# Design review: a nanobody against a Bacteroidota hydrogenase maturation protease

A tyrosine on a β-strand of the target, a hydrogenase maturation protease from a Bacteroidota bacterium, offers a binder both an aromatic ring and a free backbone edge. The starting nanobody pairs its CDR3 with that strand, while CDR2 and the framework rest against a neighbouring helix. Every structure and outcome here comes from computation, and nothing is measured at the bench.

Target sequence: MIAETNNNILVLGIGNEMLKDDGIGPKLVKKLQNFLPSENIDYMTSLLGGMETIEIMKGYDEVVIIDGIITDDGMPGTVYYMTYPLNMKTLHLSNAHDISFDMSVKLARRLNIPFPERIRIIAIEILEDREFGEELTEPLQERYGEIFSTIAGMVQESACCE

Starting nanobody: QVQLVESGGGLVQAGGSLRLSCAASGRTSSIYTMGWFRQAQGKEREFVATIFVSGGNTYYTNSVKGRFTISRDDATNTVYLQMNSLKPEDTAIYYCAAQTREEEVITINSPPKGYWGQGTQVTVSS

Numbering runs sequentially along each chain and follows no antibody scheme. The tyrosine is target Y81, whose backbone hydrogen-bonds to binder I106, while target V79 pairs likewise with binder I108. Each mutant is compared with the parent, the best design up to that point.

## 1. N109V+S110L

N109V+S110L is predicted to be very harmful. In the parent's CDR3, N109 hydrogen-bonds to target E146 and the backbone of G77 and V79, and S110 to target T78 and R143. The mutant has no reliable pose, plausibly because valine and leucine side chains cannot make those bonds.

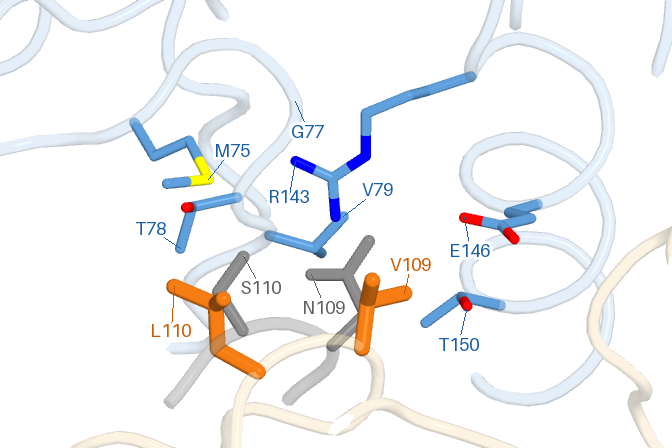
N109V+S110L near target G77, T78, V79, R143 and E146, with old side chains gray, new ones orange and target residues blue. Dashes in these pictures mark polar contacts in a single prediction; the description keeps to bonds found in a majority of the models.

## 2. E104D+S110D

The prediction for E104D+S110D is also severely harmful, and the complex cannot be modelled with confidence. Shortening binder E104 may break its hydrogen bond to target N87. At binder 110, a carboxylate may fit poorly where the hydroxyl meets target T78, despite the positive R143 nearby.

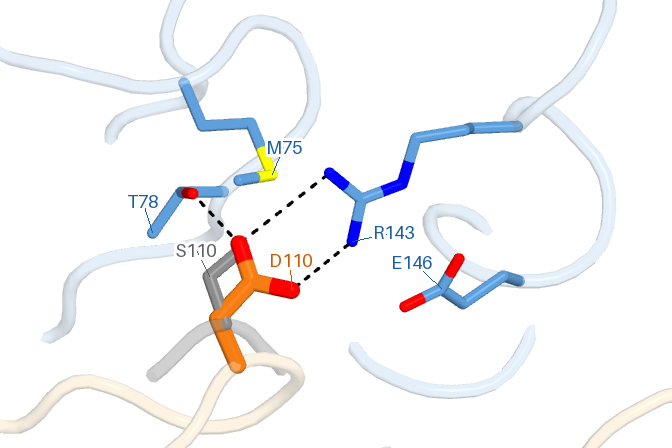
S110D near target T78, R143 and E146.

## 3. N57G+V105W

N57G+V105W is predicted to be helpful and becomes the parent. In CDR3, V105 lies against target Y80, M82 and M88; tryptophan keeps these and adds Y81, T90, I121 and A123. In CDR2, glycine gives up the hydrogen bond from N57 to target E157, and binder E104 also loses its bond to target N87. Wider coverage of a mostly hydrophobic patch may outweigh those losses, though either mutation could supply the gain.

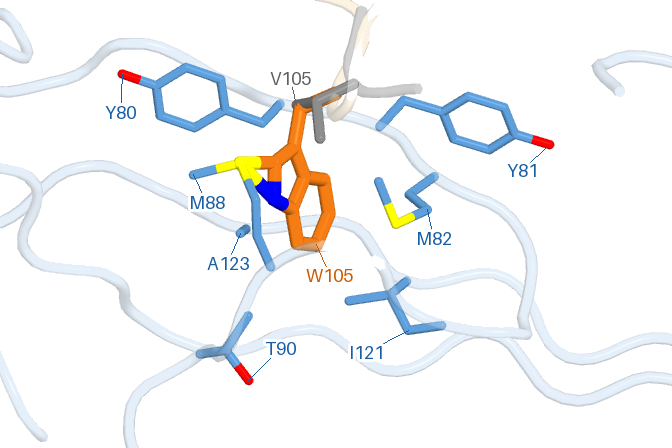
V105W among target Y80, Y81, M82, M88, T90, I121 and A123.

## 4. G55P+G57R

Adding G55P+G57R is predicted to be harmful. Binder R57 forms a salt bridge with target E157 but also approaches target R120, whose like charge may cancel the benefit. Binder 55 trades a faint contact with target E157 for one with E162, and proline may strain the CDR2 turn.

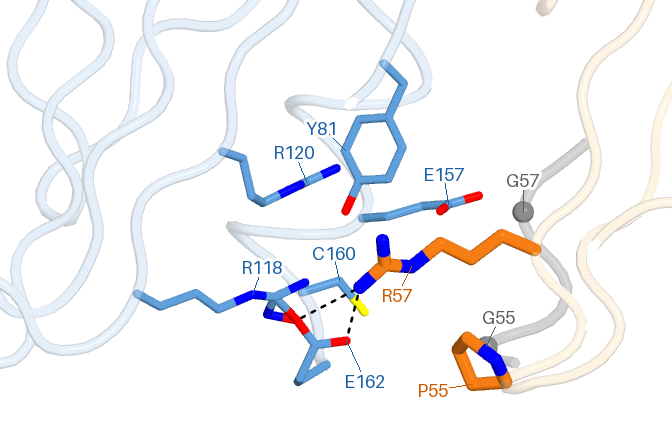
G55P+G57R near target R120, E157 and E162.

## 5. F52I+E104Y

F52I+E104Y comes out as harmful in the prediction. F52 in CDR2 rests against target Y81 and C161, whereas isoleucine finds no lasting contact. Binder Y104 retains target N87 but not M88. Elsewhere, binder Y59 leaves target T150, and binder N62 gains a hydrogen bond to target S149. The net loss of packing is a likely cause.

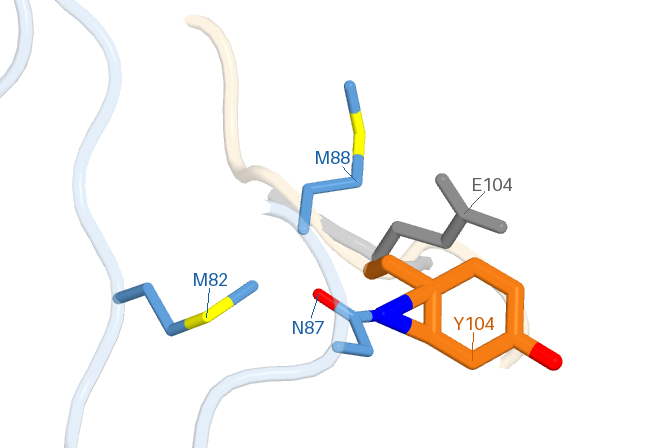
E104Y beside target M82, N87 and M88.

## 6. F52Y+S110T

F52Y+S110T is predicted to be strongly harmful, leaving no dependable pose. Both changes are small: an extra hydroxyl on the ring facing target Y81 and C161, and an extra methyl beside target T78. One or both sites may lack spare room, but no contacts show which.

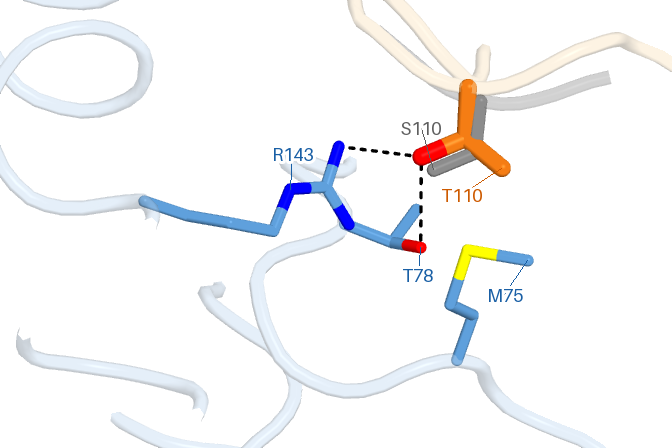
S110T near target M75, T78 and R143.

## 7. S54V+R101E

For S54V+R101E, the predicted effect is very harmful, and the binder's placement becomes uncertain. In the parent, S54 in CDR2 only grazes target C160, and R101 in CDR3 only grazes target E162. Reversing the charge could repel E162, but such faint contacts do not explain so large a loss.

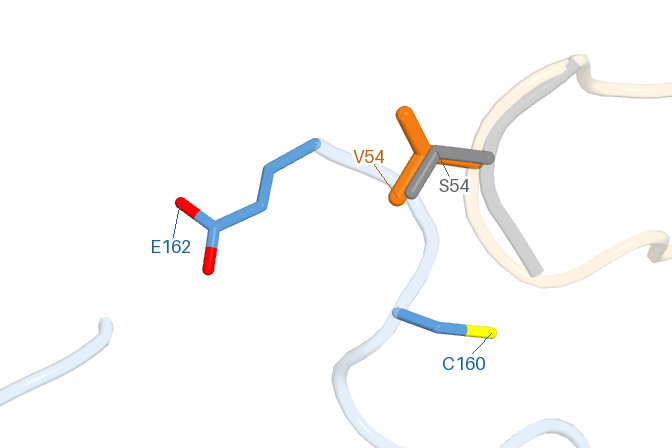
S54V laid onto the parent's pose, near target C160 and E162.

## 8. I108Y+S110R

I108Y+S110R is predicted to be highly harmful and yields no trustworthy complex. Binder I108 fits against target V79 and T150, between strand and helix, where tyrosine may be too large. Arginine at binder 110 removes the hydroxyl that bonds to target T78 and could also repel target R143.

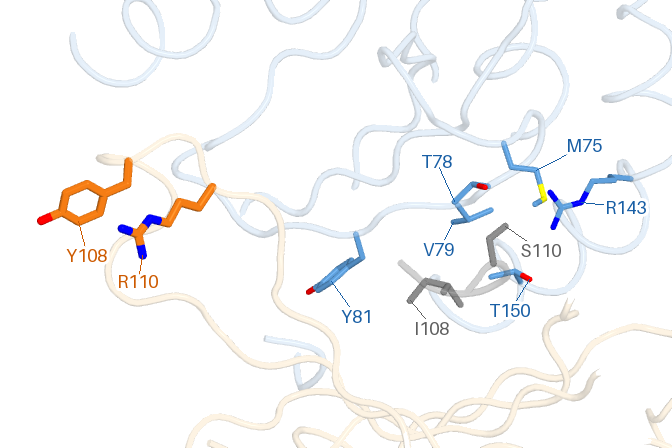
I108Y+S110R laid onto the parent's pose, near target T78, V79, R143 and T150.

## 9. G57N+W105I

The G57N+W105I pair is predicted to be harmful. Binder N57 recovers its hydrogen bond to target E157, and binder N62 gains one to target S149. Isoleucine, however, covers only Y80 and M88 of the target patch spanned by tryptophan. The added bonds apparently fail to repay that lost packing, although asparagine may carry its own cost.

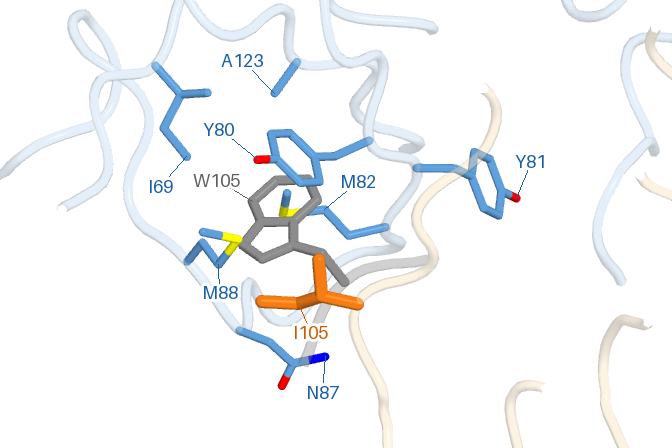
W105I among target Y80, Y81, M82, M88 and A123.

## 10. S54L+N109Q

S54L+N109Q is severely harmful by prediction, with no convincing pose. Glutamine keeps the amide of binder N109 but extends it by one carbon, which could misalign its bonds to target G77, V79 and E146. Binder S54 has little contact to lose, so N109Q is the likelier cause, though it is not isolated.

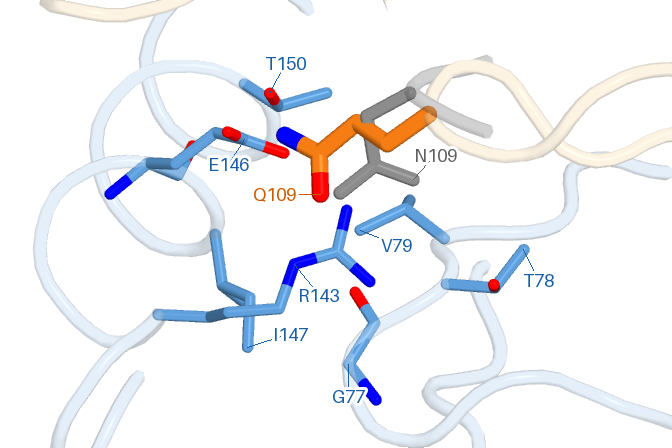
N109Q laid onto the parent's pose, near target G77, T78, V79 and E146.

## 11. G57R+Y59I

Combining G57R+Y59I is predicted to be very harmful. Y59 in CDR2 lies across T150, G153 and M154 of the target helix, where the glycine leaves room for a flat ring. Isoleucine reaches only T150. Binder R57 meets target Q156 and E157, now without a salt bridge. The uncovered helix probably accounts for much of the loss.

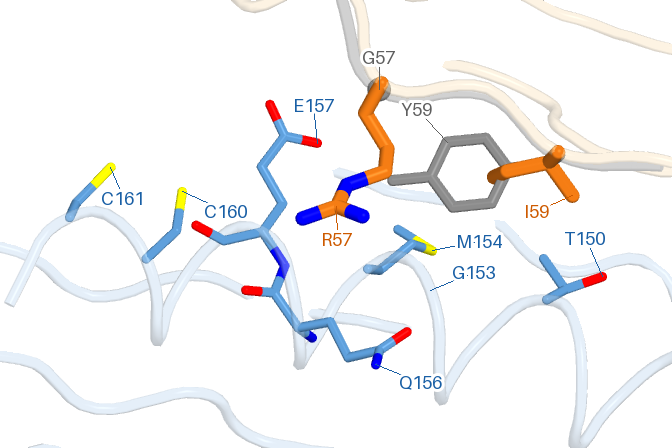
G57R+Y59I along target T150, G153, M154, Q156 and E157.

## 12. W105Y+T107I

W105Y+T107I is predicted to be helpful, and both mutations carry forward. Binder Y105 touches less than tryptophan but retains target Y80, M82 and M88. Binder I107 adds target T78 to the Y80 contact made by threonine, and binder I106 now leans on target Y81. Packing spread along the strand may be worth more than one very large side chain, though the two contributions cannot be separated.

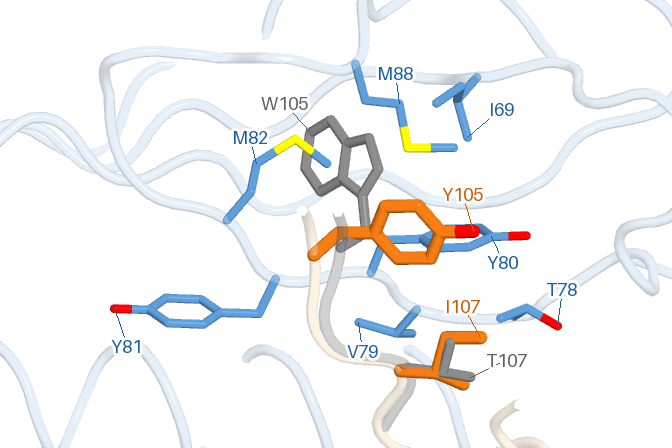
W105Y+T107I beside target T78, Y80, Y81, M82 and M88.

## 13. Y32M+I106T

Y32M+I106T is predicted to be harmless but no improvement, so the parent stays. In CDR1, methionine loses the light touch of Y32 on target Y81. Binder T106 stops packing against Y81 yet keeps the backbone hydrogen bond. That surviving strand pairing may explain the tolerance.

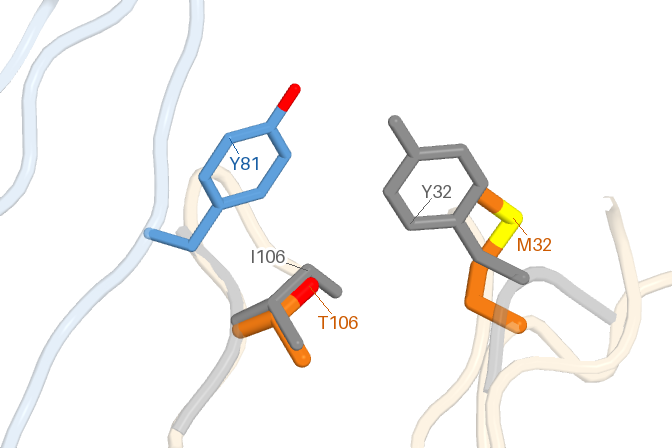
Y32M+I106T around target Y81.

## 14. Y32F+I106W

The prediction for Y32F+I106W is helpful, making this mutant the parent. Binder F32 now settles against target Y81. Binder W106 preserves the backbone bond and packing with Y81 and extends to target M82. The two aromatic side chains plausibly bury the target tyrosine more fully, and the credit belongs to the pair.

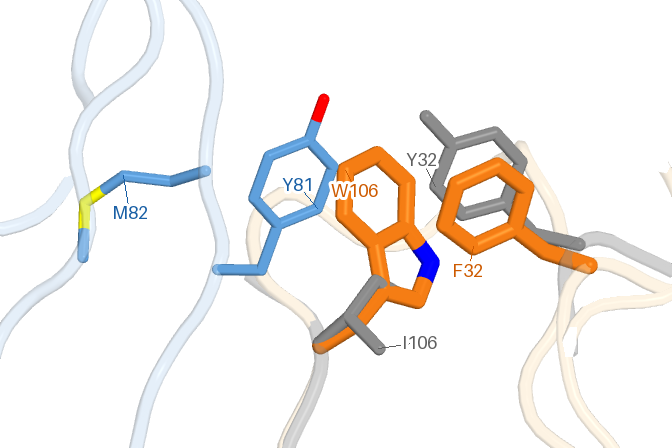
Y32F+I106W beside target Y81 and M82.

## 15. S54Y+E104Q

S54Y+E104Q is predicted to be neutral and is not kept. Binder Y54 brushes target C160, where serine has no stable contact. Binder Q104 rests on target N87 just as glutamate does, suggesting that this contact needs no negative charge.

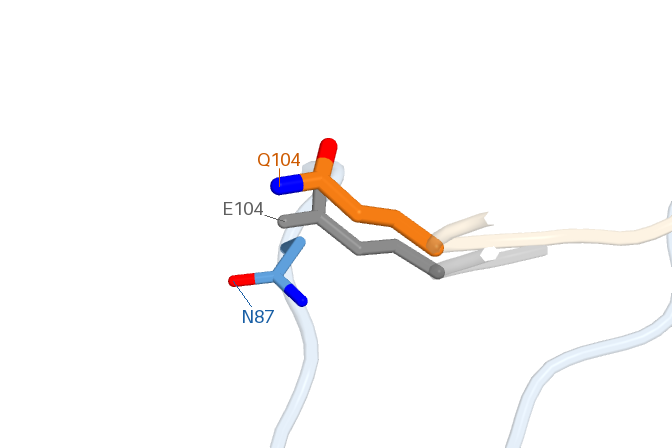
E104Q beside target N87.

## 16. Y59Q+E104Q

With Y59Q+E104Q, the predicted result is strongly harmful. Binder Q59 merely skims the helix, losing tyrosine's packing on target T150, G153 and M154 and its hydrogen bond to E157. Binder T61 also loses its bond to target E146, and binder I107 leaves target T78. Since E104Q keeps its target N87 contact and is tolerated in mutant 15, the missing ring is the probable cause.

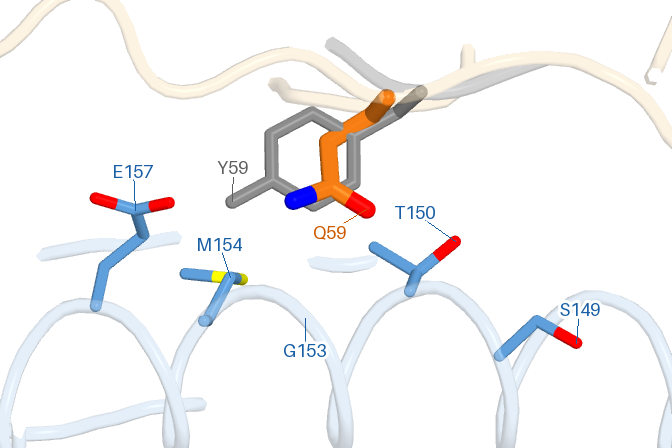
Y59Q along target S149, T150, G153, M154 and E157.

## 17. S54I+G55S

S54I+G55S is predicted to be harmless, with no gain, and the parent is unchanged. Binder I54 picks up a contact with target C161, while binder 55 stays clear of the target as either glycine or serine. This tip of CDR2 seems to contribute little.

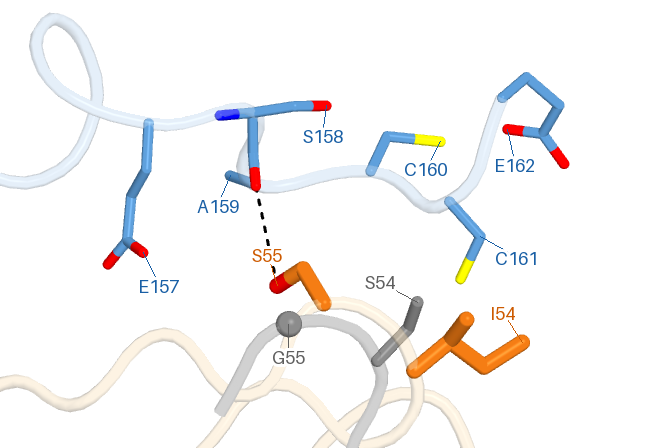
S54I+G55S near target E157, C160, C161 and E162.

## 18. G57N+W106I

Restoring two starting residues with G57N+W106I is predicted to be harmful. The backbone of binder G57 hydrogen-bonds to target E157 in this parent, whereas asparagine only rests against it. Binder I106 keeps its bond and packing with target Y81 but loses M82, and binder F32 comes away from Y81 too. This suggests that W106 helps seat F32, although either mutation may contribute to the loss.

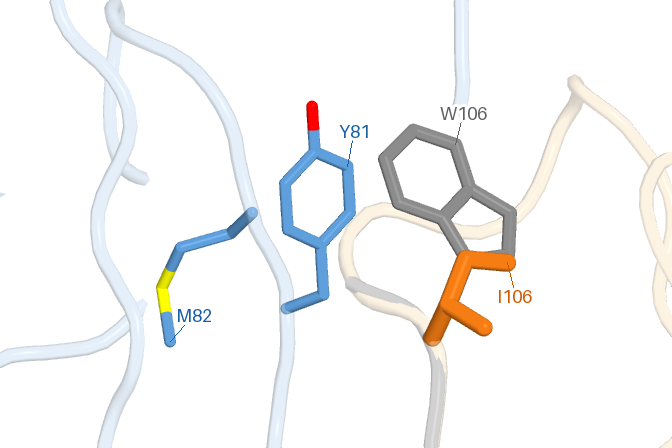
W106I beside target Y81 and M82.

## The resulting design and what the target wants

The best design is mutant 14, which carries Y32F+N57G+V105Y+I106W+T107I relative to the start. Its interface is modelled with confidence and is predicted to be far better than the original.

Final nanobody: QVQLVESGGGLVQAGGSLRLSCAASGRTSSIFTMGWFRQAQGKEREFVATIFVSGGGTYYTNSVKGRFTISRDDATNTVYLQMNSLKPEDTAIYYCAAQTREEEYWIINSPPKGYWGQGTQVTVSS

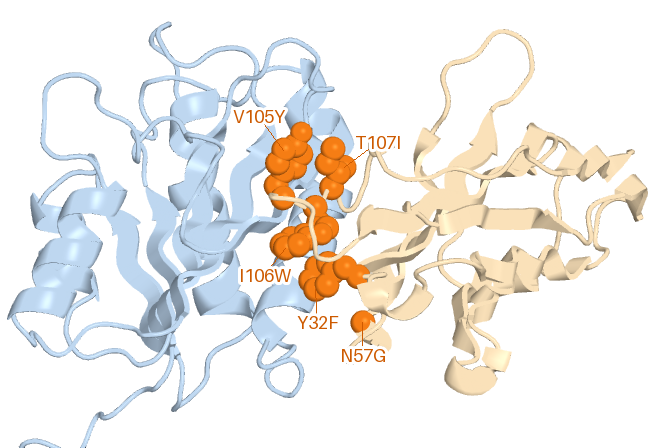
The whole final complex, with the target pale blue, the binder pale orange and side chains that differ from the start as orange spheres.

The predictions favor a CDR3 that pairs with the target strand, joining the backbones of binder 106 and 108 to target Y81 and V79. They also favor keeping binder I108, N109 and S110: an aliphatic side chain between strand and helix, followed by two small hydrogen-bonding ones. Every mutant that alters this segment loses its pose, even with conservative replacements, though each carries two mutations.

Along the rest of the strand, the predicted preference is for hydrophobic coverage. That means an aromatic residue at binder 105 over target Y80, M82 and M88, isoleucine at binder 107 against target T78 and Y80, and binder W106 with F32 around target Y81. Binder F52 is best retained, since both mutants that replace it fare worse.

On the helix, the predictions favor the ring of binder Y59 over target T150, G153 and M154, with glycine at binder 57 beside target E157. Mutants with isoleucine or glutamine at 59, or arginine or asparagine at 57, all fall behind, even when they add a salt bridge or hydrogen bond. Binder 54, 55 and 104 accept some substitutions without predicted gain, while G55P and R101E appear only in harmful pairs and are best avoided.